Target, a bacterial LSM domain-containing protein: MKQNNKKRNSEKSSKRPKSVKDEMKGFLLKNVVVDTTTPIIYIGRLADISDNFIVLEDVDVHDTTEGTSTKEVYCIEARKFGVKKNRRRVLVMRNMVVSVSLLEDVIEY

Starting minibinder: SEEAMRAAIASSPPDVRPKLENILKLVKQLKATDDEDEQDRLKMQARDAIRSLPASLFEQILSIAYRMIENN

The predicted pose of the binder on its target:
């Protein structure tokens, strides 16, 4: 049961997320970076969120152990030049996800 | 700016200069087209070309090329 009687200069109740699923809804249709429990990252458009999967479209599936650049530089490349679309659609298992962030929020140093 | 890229070309070793010249060419082609699909293709070509550079130049040239694209 939600506690509606707590009042303290809180943000608008209609905008307050209640769960991780609700928080990710703001990322829908935007390019995200998905860090996983493996060396693989996914960079692509967040198309859908379900209990067991997140669905990405136009995706770069990248093994961070490959090549000479760090994960940070790889994400900067994707933000600046666009996503290398090596998979049209990917379902990523929710239990393998460590974090989801917006590609546009990747900070350049 | 294009000036920064030309300075990088002038100061680079002879074996790197052709790569930087190609990147400059790709960025200019990108700026000359309004076709979104062509822009995407040229962006990927530029990204691949920059990735072929020695690691010491990678971040510098990435930044210069991006600024040229954004300051059209």
């Amino acid at each position: 049961m939600k506690q509606n009687n707590k009042k303290r200069n809180s943000e608008k109740s209609s905008k307050r997320p209640k769960s991780v699923k609700d928080e990710m809804k703001g990322f829908l249709l935007k390019n995200v970076v998905v860090d996983t429990t493996t060396p693989i990252i996914y960079i692509g458009r967040l198309a859908d969120i379900s209990d067991n999967f997140i669905v990405l479209e136009d995706v770069d599936v990248h093994d961070t152990t490959e090549g000479t650049s760090t994960k940070e530089v790889y994400c900067i490349e994707a933000r600046k030049f666009g996503v290398k679309k090596n998979r049209r659609r990917v379902l990523v298992m929710r239990n393998m996800v460590v974090s989801v962030s917006l590609l546009e929020d990747v900070i350049e140093y | 700016s294009e000036e920064a890229m030309r300075a990088a070309i002038a100061s680079s070793p002879p074996d790197v200069r052709p790569k930087l010249e190609n990147i400059l060419k790709l960025v200019k082609q990108l700026k000359a087209t309004d076709d979104e699909d062509e822009q995407d293709r040229l962006k990927m070509q530029a990204r691949d070309a920059i990735r072929s550079l020695p690691a010491s130049l990678f971040e510098q040239i990435l930044s210069i090329a991006y600024r040229m694209i954004e300051n059209n």

Every judgment about binding here came from a predicted interface, with structures and outcomes computed rather than measured.

## Design 1: position 62

Swapping L to W at position 62 of the binder made the modelled interaction weaker than that of the start. From helix 4, L62 had rested against the target's E77, K80 and F81. With tryptophan, the model could not place the binder reliably, perhaps because the double ring needed too much room.

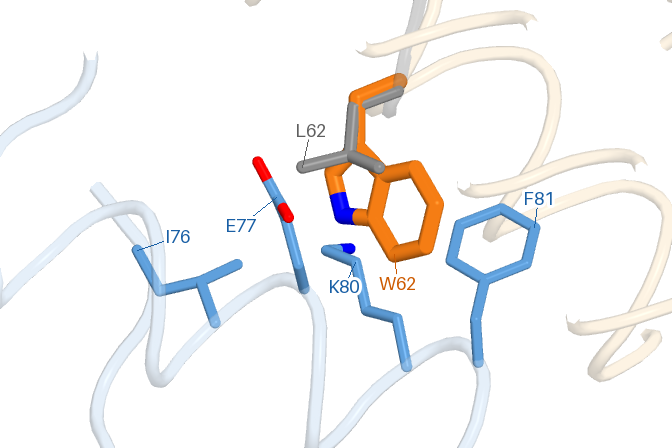
L (gray) to W (orange) at position 62, overlaid on the earlier pose, with target I76, E77, K80 and F81 in blue. These views use one predicted model apiece and draw its polar contacts as dashes; the text counts only contacts that most of the models share.

## Design 2: position 50

With I to L at position 50, the design was more likely to bind, by the model, and became the running best. Both side chains reached from helix 3 to target F81. Nearby, binder R47 gained a hydrogen bond to target Y74, while binder M44 lost contact with target K84. Leucine's different branching may have let the helix settle more comfortably.

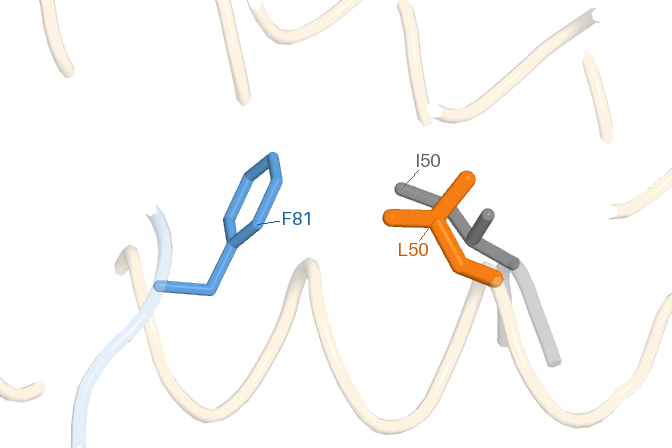
I to L at position 50, beside target F81.

## Design 3: position 47

R to K at position 47 left the modelled interaction far weaker. On helix 3, R47 had formed a salt bridge with target E77, hydrogen-bonded to Y74 and the G82 backbone, and leaned on A78 and F81. Lysine kept the charge yet gave no dependable complex, suggesting that arginine's broad, hydrogen-bonding tip mattered.

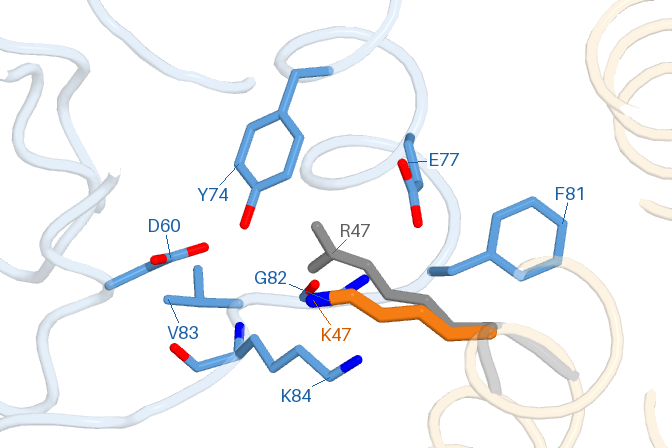
R to K at position 47, overlaid on the earlier pose, with target Y74, E77, F81 and G82.

## Design 4: position 43

The swap of K to P at position 43 made binding much less likely, by the model. K43, in helix 3, had lain against target F81, whereas the variant had no clear placement. Losing that contact may have contributed, and proline also tends to disrupt helices.

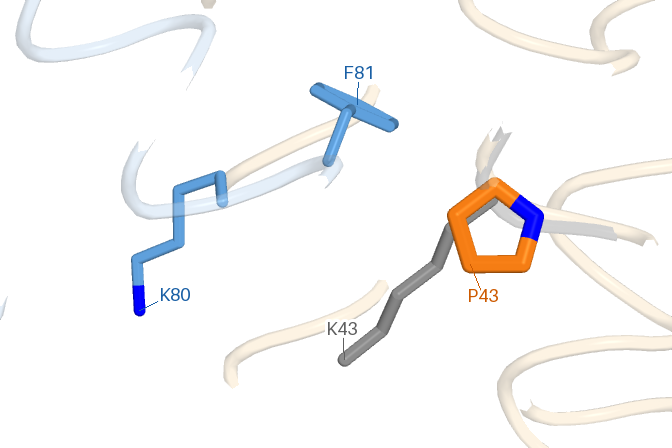
K to P at position 43, overlaid on the earlier pose, with target K80 and F81.

## Design 5: position 47

The modelled interaction weakened sharply with R to Y at position 47. No trustworthy arrangement emerged, plausibly because a neutral ring could not replace arginine's salt bridge to target E77 and its hydrogen bonds to Y74 and G82.

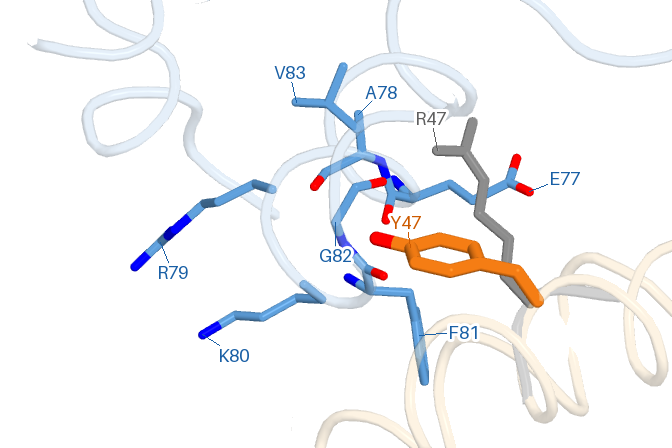
R to Y at position 47, overlaid on the earlier pose, with target E77, A78, F81 and G82.

## Design 6: position 59

After E to I at position 59, the design was far less likely to bind, by the model. E59, on helix 4, had touched target V73. Isoleucine might seem a natural partner for valine, but the binder's placement became uncertain, and that contact did not explain why.

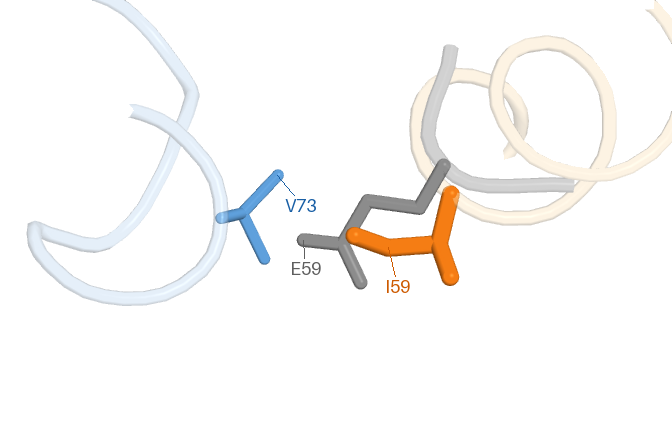
E to I at position 59, beside target V73.

## Design 7: position 58

Changing F to S at position 58 greatly weakened the modelled interaction. The helix 4 ring had pressed against target V73 and E77, and without it no convincing complex was predicted. Small, polar serine probably left that surface uncovered.

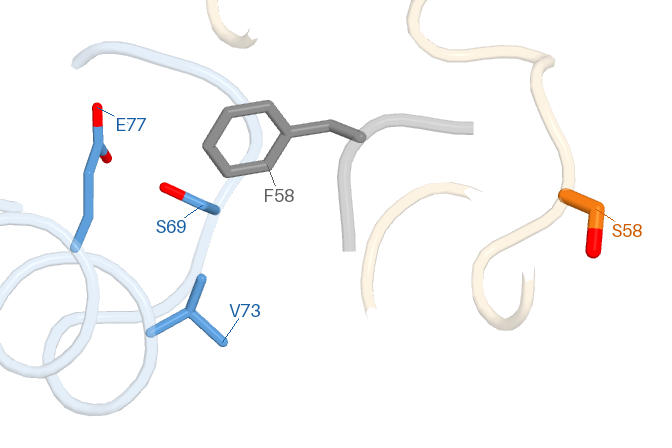
F to S at position 58, overlaid on the earlier pose, with target S69, V73 and E77.

## Design 8: position 62

By the model, L to Y at position 62 made binding far less likely. Leucine had fitted against target E77 and F81, while tyrosine left the docking unresolved. As with tryptophan, an aromatic ring seemed a poor match for this space.

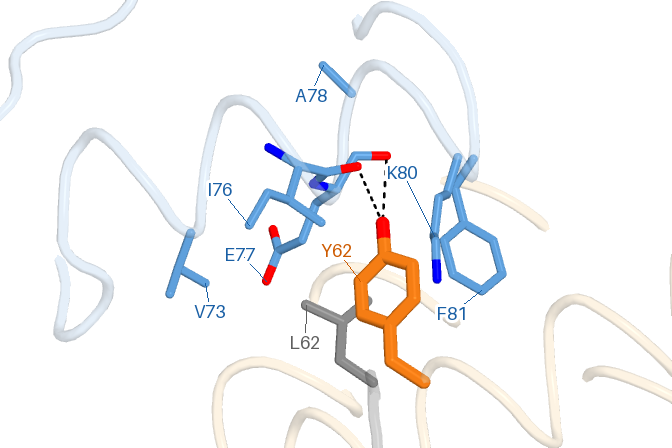
L to Y at position 62, with target E77, K80 and F81.

## Design 9: position 47

A much weaker modelled interaction followed R to W at position 47. The binder found no settled position. Tryptophan offered a flat surface, but presumably could not reproduce arginine's polar links to target Y74, E77 and G82.

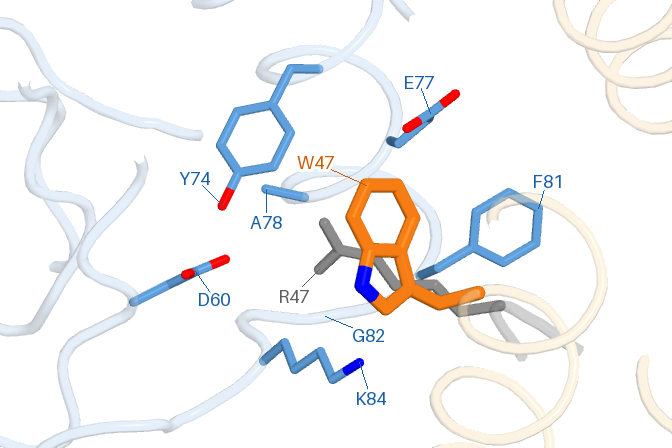
R to W at position 47, with target Y74, E77, F81 and G82.

## Design 10: position 70

Swapping E to N at position 70 strengthened the modelled interaction, and N70 joined L50 in the running best. Neither residue at this helix 4 position held a steady target contact. Elsewhere, binder M44 gained contacts with target V83 and K84, while hydrogen bonds from binder R47 to target Y74 and binder S63 to target E108 disappeared. Removing a negative charge may have helped indirectly, but the contacts gave no clear explanation.

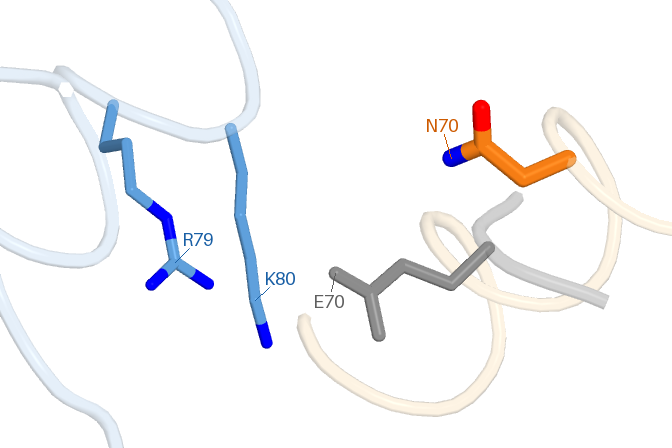
E to N at position 70, with target R79 and K80.

## Design 11: position 66

With Y to M at position 66, the design became much less likely to bind, by the model. On helix 4, methionine kept tyrosine's contacts with target K80 and F81 and added I76. Binder R47 gained polar links to target D60 and Y74, as did binder N70 to target K80. However, binder F58 lost its hold on target V73 and E77, and binder M44 left target V83. Those losses may have outweighed the gains.

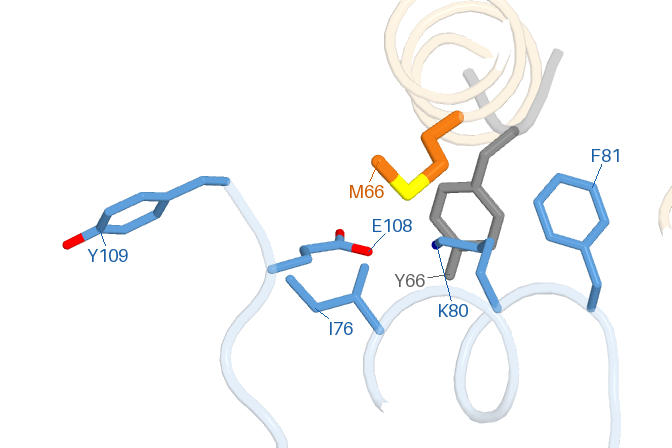
Y to M at position 66, with target I76, K80 and F81.

## Design 12: position 66

The modelled interaction grew stronger with Y to I at position 66, which was carried forward alongside L50 and N70. Isoleucine retained the contacts with target K80 and F81 and also reached E108 and Y109. Binder L62 and S63 now met Y109 too, and binder R47 regained its bond to target Y74, although binder M44 lost target V83. The compact, branched side chain may have made room for the target's C-terminal end.

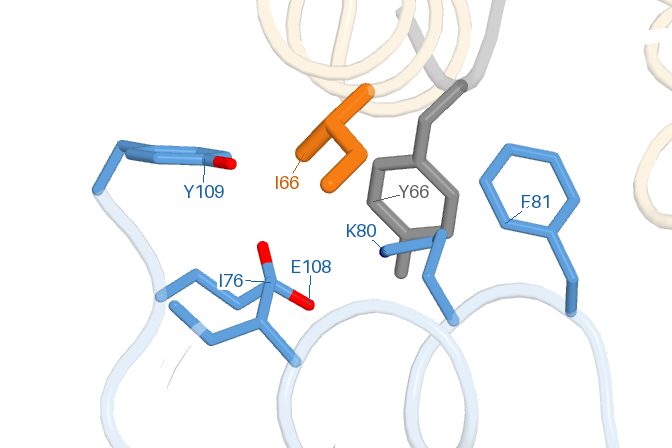
Y to I at position 66, with target K80, F81, E108 and Y109.

## Design 13: position 47

R to E at position 47 made binding far less likely, by the model. The swap put a negative charge where arginine had paired with target E77, and no reliable complex resulted. Repulsion probably compounded the loss of arginine's hydrogen bonds.

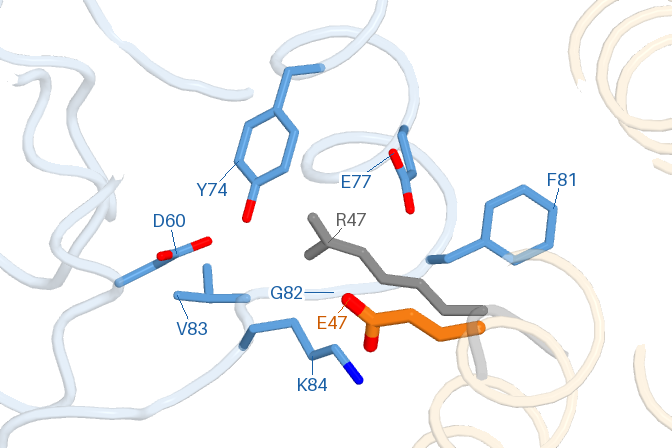
R to E at position 47, overlaid on the earlier pose, with target D60, Y74, E77 and G82.

## Design 14: position 69

Changing I to Q at position 69 weakened the modelled interaction. Near the end of helix 4, isoleucine had sat against target K80 and F81, which glutamine only grazed. Binder I66 also lost target F81, and binder L62 and S63 lost target Y109. A nonpolar side chain here apparently helped seat the helix.

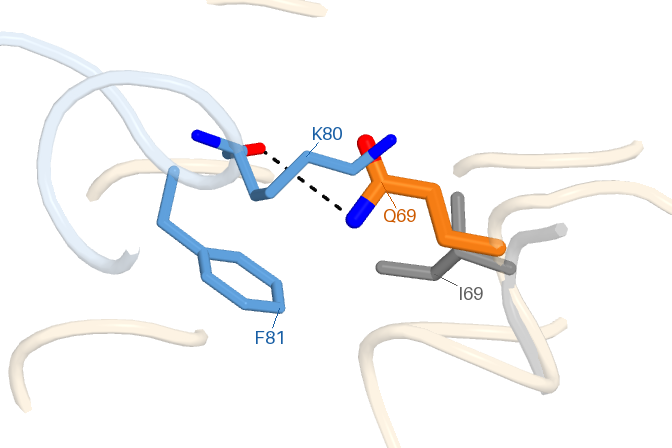
I to Q at position 69, beside target K80 and F81.

## Design 15: position 43

The design with K to D at position 43 was much less likely to bind, by the model. Its placement was uncertain, as with proline. Both swaps removed lysine's long hydrocarbon stem and positive charge, either of which may have suited the ring of target F81.

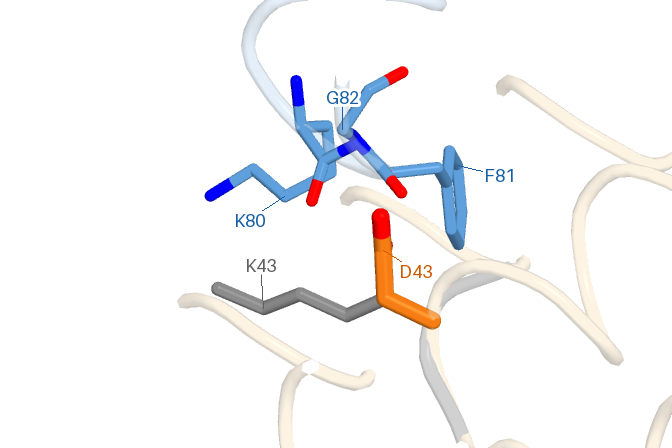
K to D at position 43, overlaid on the earlier pose, with target K80, F81 and G82.

## Design 16: position 51

R to H at position 51 gave a weaker modelled interaction. From helix 3, arginine had hydrogen-bonded to target S69 and formed a salt bridge with E77. Histidine touched and hydrogen-bonded to E77, while binder F58 picked up contact with target S69. The shorter, mostly neutral side chain seemed only a partial substitute.

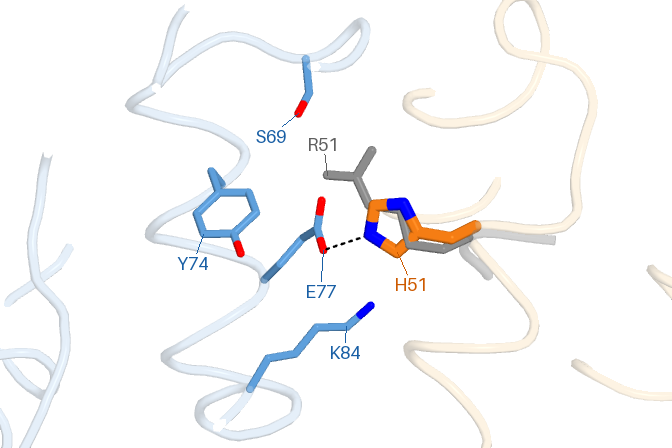
R to H at position 51, with target S69 and E77.

## Design 17: position 55

After A to Y at position 55, the modelled interaction was essentially unchanged, so the running best kept alanine. Tyrosine preserved this helix 4 position's contact with target T68 and added a hydrogen bond to its backbone. That bond may simply have replaced one to water.

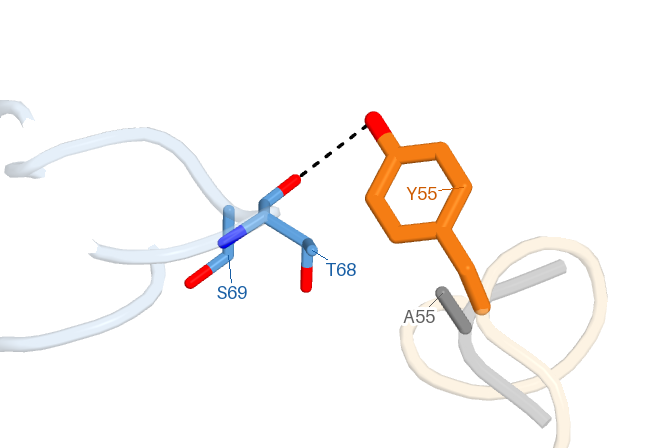
A to Y at position 55, beside target T68 and S69.

## Design 18: position 51

Binding became far less likely, by the model, with R to F at position 51. The prediction settled on no clear complex. Phenylalanine could supply neither arginine's bonds to target S69 and E77 nor histidine's bond to E77, which may explain the steeper decline.

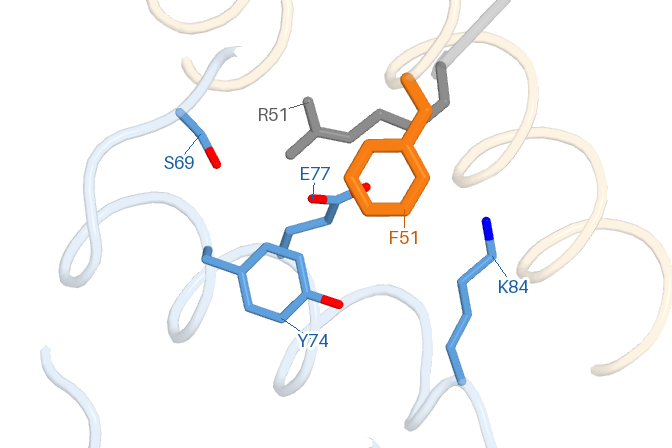
R to F at position 51, with target S69, Y74 and E77.

## Design 19: position 62

Swapping L to R at position 62 made the modelled interaction much weaker. Leucine had nestled among target E77, F81 and Y109, whereas the variant could not be placed with confidence. Despite the nearby negative charge, arginine was probably too large, like the rings tried earlier.

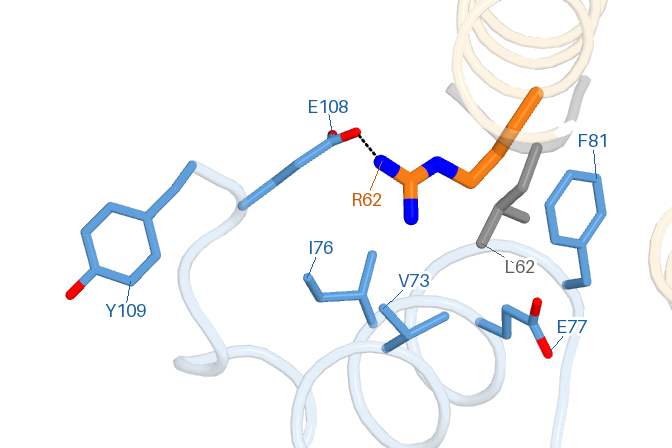
L to R at position 62, with target E77, F81 and Y109.

## The overall best

Design 12 finished as the running best, combining I to L at position 50, Y to I at position 66 and E to N at position 70. By the model, it was far more likely to bind than the start, and its interface was predicted with confidence.

Final sequence: SEEAMRAAIASSPPDVRPKLENILKLVKQLKATDDEDEQDRLKMQARDALRSLPASLFEQILSIAIRMINNN

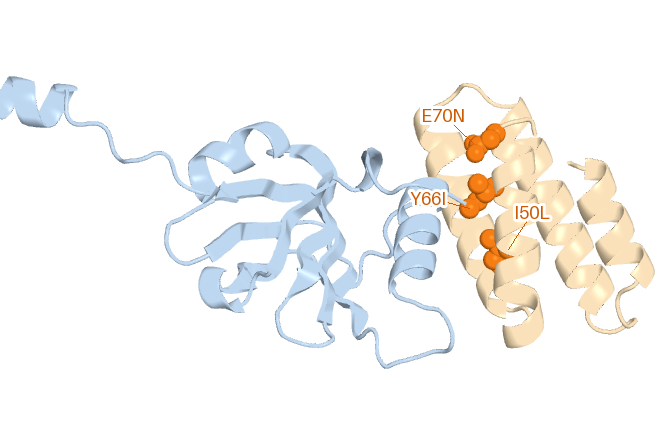
The whole final complex, with the target pale blue, the binder pale orange and side chains differing from the start as orange spheres.

## What the target wanted

The predictions favored nonpolar packing around target F81 beside polar bonds to target E77. On binder helix 3, this meant arginine at 47 and 51 for salt bridges and hydrogen bonds, with lysine at 43 and leucine at 50 against F81. Binder M44, A46 and D48 also met the target but were never varied.

On helix 4, the model preferred phenylalanine at 58 and glutamate at 59 against target V73, and branched, nonpolar side chains at 62, 66 and 69 around target K80, F81 and Y109. Asparagine suited position 70, where it hydrogen-bonded to target K80 and E108 in the final complex, and position 55 accepted alanine or tyrosine.

The predictions argued against replacing either interface arginine, even with lysine at 47. They also disfavored proline or aspartate at 43, serine at 58, isoleucine at 59, larger residues at 62, methionine at 66 and glutamine at 69.